# Nanobody variants against pig triokinase/FMN cyclase

The target is triokinase/FMN cyclase (TKFC) from Sus scrofa.

Target sequence: KQMVRVLERVCTTLLGLEDQLNALDRAAGDGDCGTTHSRAARAIQGWLKESPPPASPAQLLSKLSLLLLEKMGGSSGALYGLFLTAAAQPLKAKTDLAAWSAAMDAGLEAMQKYGKAAPGDRTMLDSLWAAGQELQAWKSPGANLLPVLTKALLENAEAAAEATKNMEAGAGRASYISSARLDQPDPGAVAAAAILRAILE

Starting nanobody, numbered sequentially rather than by an antibody scheme: QLQLVESGGGLVQPGGSLRLSCEASGFTFFGYAMGWYRQAPGKQRELVAVIYDDGETIYADSVKGRFTISRDNAKNTVYLQMNSLRPEDTAIYYCAATGLYQGSNLRYWGKGTPVTVSS

The predicted pose of the binder on its target:
Amino acid sequence: KQMVRVLERVCTTLLGLEDQLNALDRAAGDGDCGTTHSRAARAIQGWLKESPPPASPAQLLSKLSLLLLEKMGGSSGALYGLFLTAAAQPLKAKTDLAAWSAAMDAGLEAMQKYGKAAPGDRTMLDSLWAAGQELQAWKSPGANLLPVLTKALLENAEAAAEATKNMEAGAGRASYISSARLDQPDPGAVAAAAILRAILE
Amino acid sequence: QLQLVESGGGLVQPGGSLRLSCEASGFTFFGYAMGWYRQAPGKQRELVAVIYDDGETIYADSVKGRFTISRDNAKNTVYLQMNSLRPEDTAIYYCAATGLYQGSNLRYWGKGTPVTVSS
């Protein structure tokens, strides 16, 4: 029940951002980042209408990975699929905060190794990496601190997405356009930060 | 310009094996995730397996332990070894190439190769 609400909020967020993400994508890409994320959102909505999501977080992330690989497509679908499959592994035995930090770390490692990007390269990885660094500091917080730490994680991820406007393109299609800064944030990083906010609010 | 050509499909009995091949022309496999998808009559196309540039693989649950995807970058070819075939594996199998570069919507499909598993 709670997981269905989170997934629907993520989908609604992505659908609402379609035009903004497409506009950002035109600076260095094909102008379809928003359309690609909306396709993912609609695939998730369709899946939820037909099936309840798995209760296990590991099974949930594995199923989402397969769904995105199947329906989202594009480099974003391949990269999210890779991230989610890797992130599911640490969650098989435990689902405490330390396990979620390990899941984020595993997903980030997989994206860097197979996605051929690094922090600072102006990609969705910039937002996710910033969130992962903050989450790693949280491995054993007291429960009273979670609202404050959640706010800090989201602000860090959103600031990292905004900061990509000052970066030269290091991966993806933008790397073939110019060495100059693009003066707009990376749409993949913006989408990743928005997804995190939808999950944690 | 980019073409993917599948081969190796056919008729096989339950429990049998087939090896599908997909040869690419017009590009090298560097920077692409290669995959196999399938479509049974009256159903939507579904994922079978994906292999990434450095060999990481992801499999649909229905084929884990029975199918193995592999790639030979020198031959621009990706393979699907299908063992312990079941009637439910009957479908047209399609090869796909997906660019790994962020922001790319490039996905190329082959024409498909039919596989029938029947006693």

All structures and outcomes here are computed predictions, with no laboratory measurement behind them.

## 1. D54F

Binder D54, in CDR2, rests against target Y114. Replacing it with phenylalanine leaves predicted affinity about the same, so the starting design remains the reference, the best design so far.

The ring keeps the Y114 contact and reaches target K113, while elsewhere binder N105 loses its hydrogen bond to target T36. The added packing may be offset by the loss of a negative charge near the target's lysines.

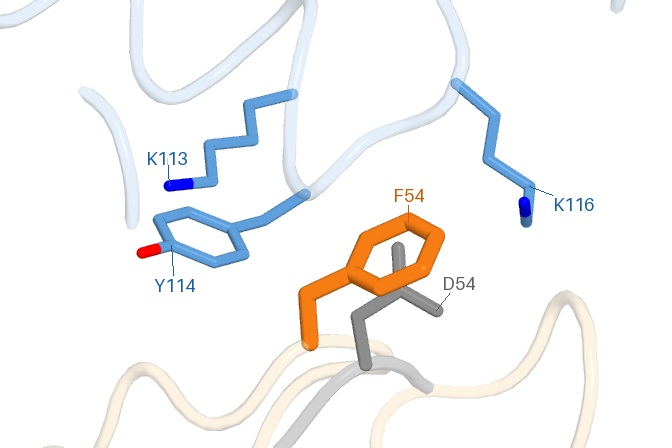
D54F is shown near target K113, Y114 and K116, with the old side chain in gray, the new one in orange and target residues in blue. Here and below, any dashes link polar atoms that lie close in one sampled model; the discussion ignores those that don't recur across predictions.

## 2. Q102L

In CDR3, binder Q102 lies against target M124. With leucine in its place, predicted affinity is far lower, and the mutation is dropped.

The candidate cannot be placed reliably on the target, so its contacts are unknown. Leucine would ordinarily suit a methionine neighbor, which suggests that glutamine's polar amide or unbranched reach matters more here than hydrophobicity.

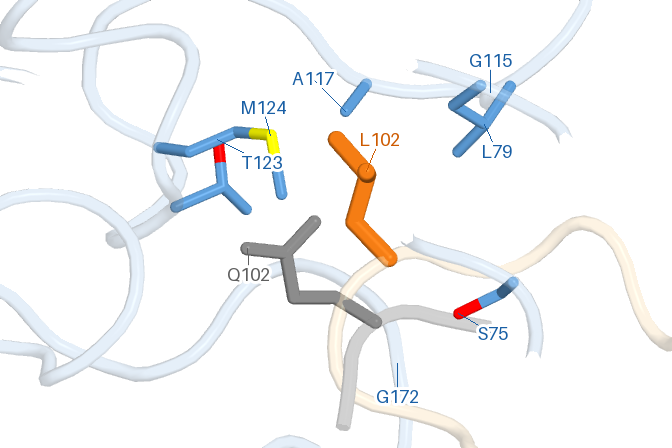
Q102L is shown among target residues including S75, L79, T123 and M124.

## 3. D54E

This mutation lengthens binder D54, beside target Y114, by one methylene group while keeping its charge. Predicted affinity is higher, and the candidate becomes the reference.

E54 still touches Y114 and adds a salt bridge to target K116. The longer acid plausibly reaches the lysine more easily, a pairing that phenylalanine cannot offer. The bridge does not persist in every model containing E54, however, so this explanation is tentative.

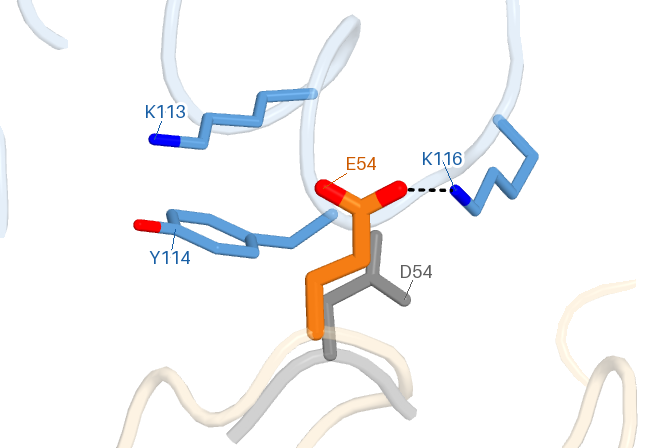
D54E is shown beside target K113, Y114 and K116.

## 4. G31D

Binder G31, in CDR1, has no consistent contact with the target. An aspartate here gives higher predicted affinity, and G31D joins D54E in the reference.

D31 makes no consistent contact either, so direct interactions do not explain the gain. Longer-range attraction to target K116 or a less flexible loop could contribute.

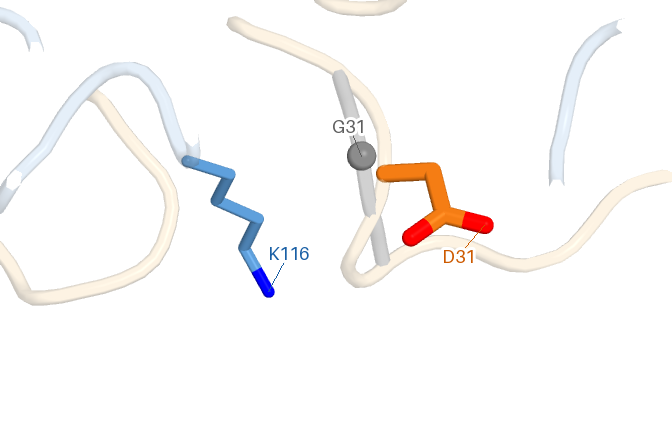
G31D is shown with target K116.

## 5. D53Y

Binder D53, in CDR2, lies against target K116 and forms a salt bridge with it. Predicted affinity is essentially unchanged with tyrosine, and the reference keeps D53.

Y53 only grazes the lysine, but binder E54 now forms a salt bridge to it. Binder Y101 gains contacts with target G172 and A174, while binder N105 loses its hydrogen bond to target D32. The neighboring acid may be covering for the one removed.

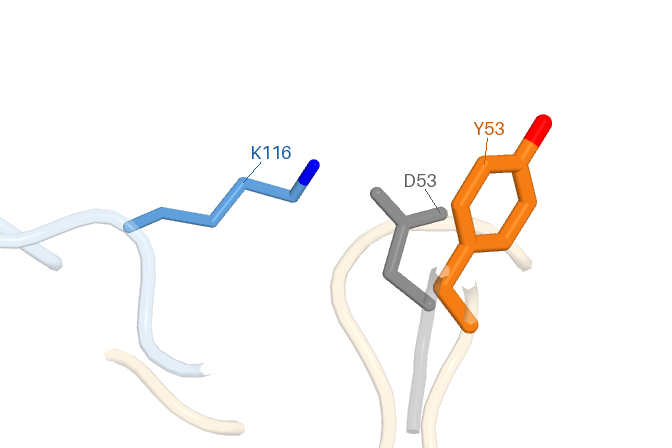
D53Y is shown next to target K116.

## 6. F30G

Binder F30, in CDR1, makes only glancing contact with target K116. Removing its side chain has little effect on predicted affinity, and the reference stands.

G30 remains at the fringe of K116. Elsewhere, binder L100 gains contact with target G115, while binder D53 loses its packing against K116 and binder R107 its hydrogen bond to target L69. The phenyl ring appears dispensable.

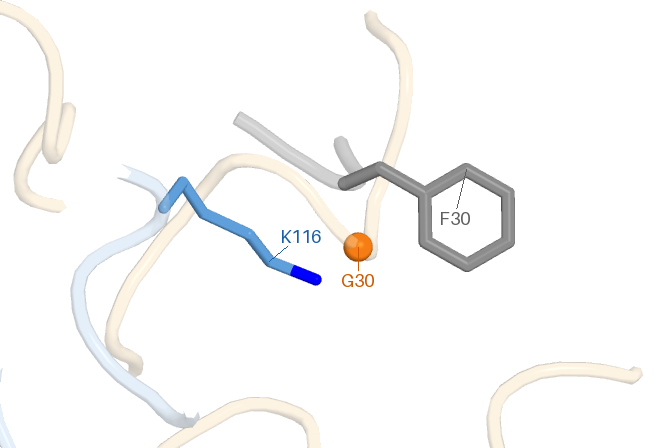
F30G is shown with target K116.

## 7. F30Y

This candidate adds a hydroxyl to binder F30, the ring that brushes target K116. Predicted affinity stays level with that of the reference, and the mutation is not kept.

Y30 sits more fully against the lysine, and binder L100 again meets target G115, but binder N105 loses its packing against target D32. Closer aromatic contact at this edge seems to bring no net benefit.

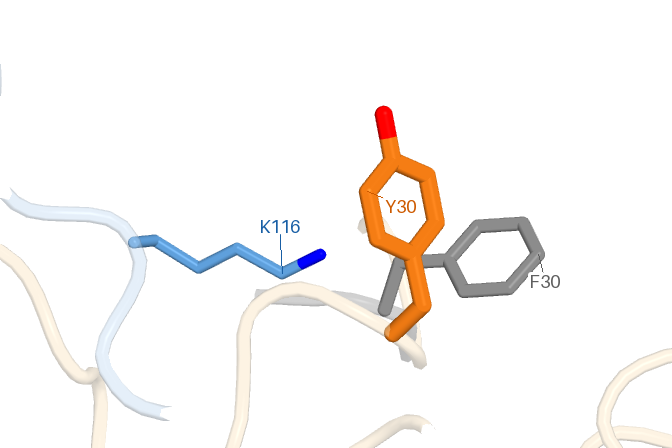
F30Y is shown alongside target K116.

## 8. F30S

Here a small, polar serine replaces binder F30 at the margin of target K116. The result is higher predicted affinity, and F30S is carried forward.

S30 hardly touches the lysine. Binder L100 gains contact with target G115, but it also does so with glycine or tyrosine at position 30, so the contacts do not explain the difference. Serine may suit an exposed loop position better than a ring does, without the flexibility of glycine.

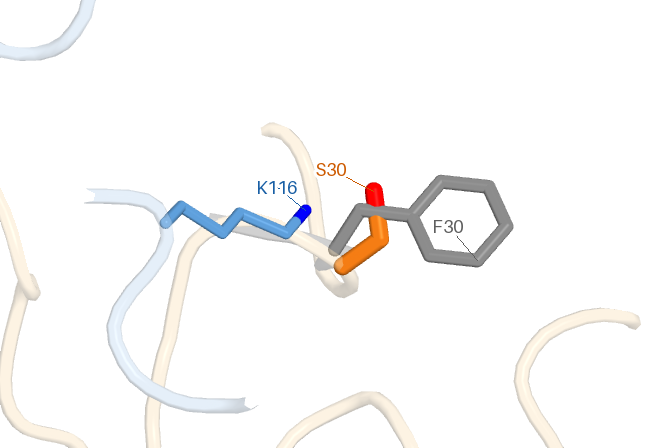
F30S is shown near target K116.

## 9. L100Y+N105H

Both mutations fall in CDR3, where binder L100 touches target G115 and binder N105 nestles against target D32 and hydrogen-bonds to it. Predicted affinity is far lower for the pair, and neither is kept.

The model yields no dependable binding arrangement. Two bulkier rings may crowd the loop against the target, but their separate effects cannot be resolved.

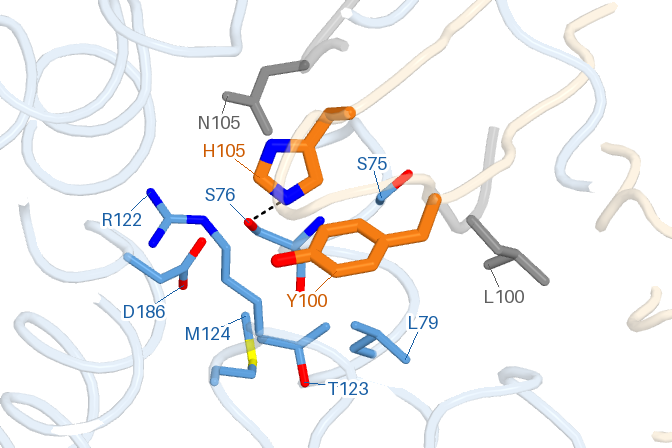
L100Y+N105H is shown with target residues including S75, L79, R122, M124 and D186.

## 10. D31V+L100A

This candidate removes the charge of binder D31, which has no regular partner, and shortens binder L100, which touches target G115. Its predicted affinity is much lower, leaving the reference as it is.

Again the complex is too uncertain for contacts to be read. A change at L100 is shared with candidate 9, hinting that leucine supports the CDR3 fit. Neither candidate isolates it, though, and this one also removes the favorable aspartate at position 31.

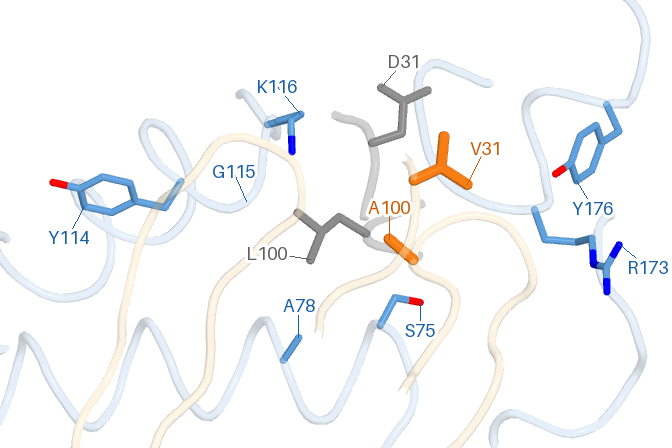
D31V+L100A is shown with target residues including Y114, G115, K116 and R173.

## 11. E56Y+N105S+R107D

Binder E56, in CDR2, lies against target L82 and Y114. In CDR3, binder N105 hydrogen-bonds to target D32, and binder R107 to the backbone of target L69. With all three replaced, predicted affinity is far higher, and this candidate becomes the reference.

Y56 covers target L82, T85 and Y114, a largely nonpolar patch that probably suits a ring better than a carboxylate. S105 hydrogen-bonds to target D30 and D32, and D107 touches target G73 and bonds to the backbone of target G74. Binder Y101 and Q102 also gain contacts with target A174, and Q102 bonds to the backbone of target G170. Smaller side chains may let CDR3 settle more closely, but no single mutation can be credited.

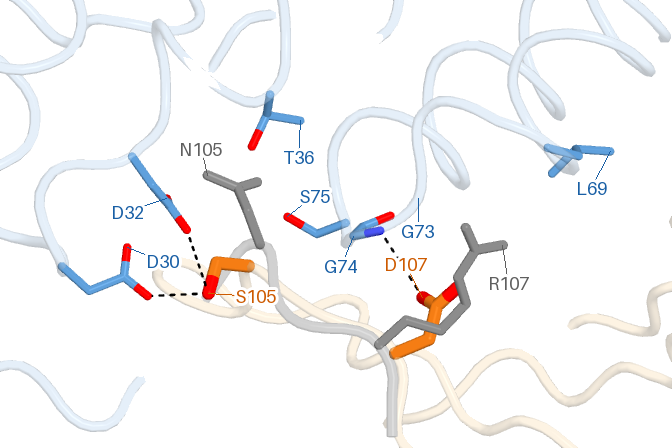
N105S+R107D is shown with target residues including D30, D32, L69, G73 and G74.

## 12. Y52L

Binder Y52, in CDR2, sits against target A78 and L82 and hydrogen-bonds to the A78 backbone. Leucine makes predicted affinity far lower, so the tyrosine stays.

L52 touches target L82 and Y114 but no longer reaches A78. Binder L47, V50 and D53 also lose their packing against target L66, L69 and K116, respectively. Tyrosine's length and hydroxyl likely help position this whole face of the nanobody.

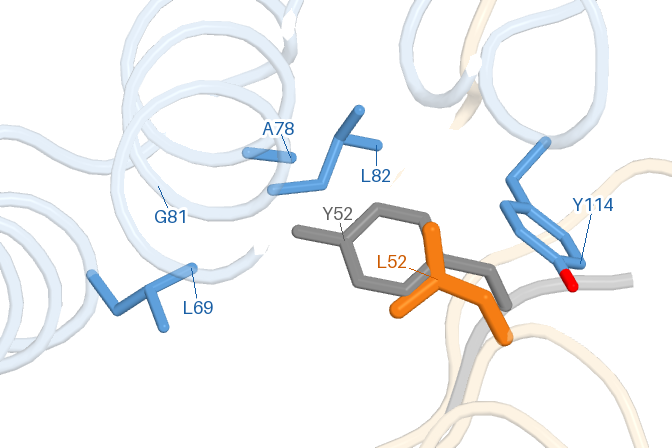
Y52L is shown among target L69, A78, G81, L82 and Y114.

## 13. E54W

In the current reference, binder E54 rests on target Y114. Predicted affinity is lower with tryptophan, and glutamate is retained.

The indole spreads across target L82, K113 and Y114. However, binder D53 loses its salt bridge and packing with target K116, and binder Y56 loses contact with Y114. Since phenylalanine is tolerated here in the starting design, the cost may reflect greater bulk, competition with Y56 or loss of the favorable glutamate.

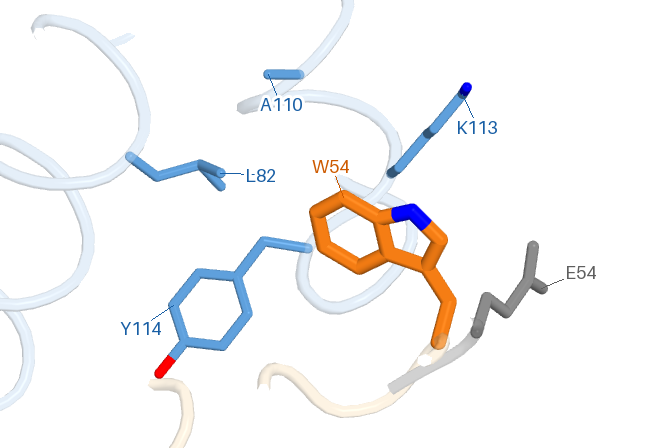
E54W is shown with target L82, A110, K113 and Y114.

## 14. I58Y

Binder I58, in CDR2, fits against L69 and T85 on the target's helices. Changing it to tyrosine gives far lower predicted affinity, and the mutation is not carried forward.

Y58 keeps both contacts, adds target L66 and hydrogen-bonds to the backbone of target S62. Farther away, binder D53 loses its packing against target K116, and binder L100 its backbone hydrogen bond to target R173. The larger ring may shift the nanobody, although these changes do not clearly account for so large a drop.

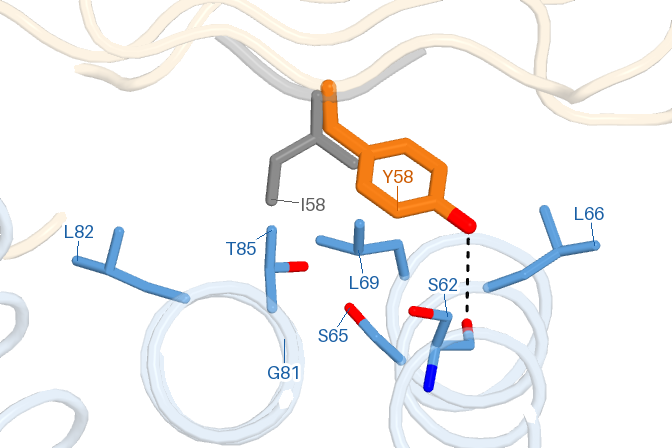
I58Y is shown with target residues including S62, L66, L69 and T85.

## Final design and target preferences

The best design overall is candidate 11, which carries F30S+G31D+D54E+E56Y+N105S+R107D. Its predicted affinity is far higher than that of the start, and its interface is modelled with confidence.

Final sequence: QLQLVESGGGLVQPGGSLRLSCEASGFTFSDYAMGWYRQAPGKQRELVAVIYDEGYTIYADSVKGRFTISRDNAKNTVYLQMNSLRPEDTAIYYCAATGLYQGSSLDYWGKGTPVTVSS

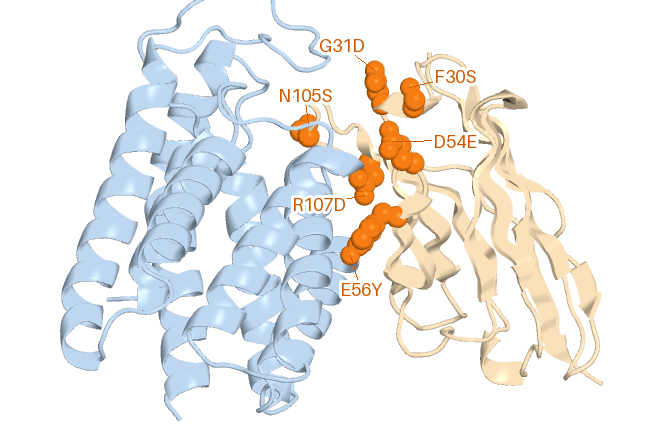
The final complex is shown with the target in pale blue, the binder in pale orange and the side chains that differ from the start as orange spheres.

Against the target's helices and adjoining lysine, the predictions favor a closely fitted CDR2 with an acidic edge. Binder Y52 supplies a ring and a hydroxyl at target A78, and binder I58 a compact hydrophobic group at target L69 and T85. Binder Y56, favored as part of a combination, covers target L82 and Y114. Near target K116, the preferred binder residues are glutamate at 54, aspartate at 31 and serine at 30, while 53 tolerates tyrosine. Framework residues Y37, Q44 and L47 also meet the target, but their alternatives are untested.

In CDR3, the predictions favor polar groups that can bond to the target's loops. These are binder Q102, facing the backbones of target R122 and G170, and, in combination with Y56, a small S105 by target D30 and D32 and a short D107 by target G74. Retaining binder L100 is the cautious choice.

The predictions argue against leucine at binder positions 52 and 102, tryptophan at 54 and tyrosine at 58. The last two show that a larger side chain can gain local contacts while predicted affinity falls.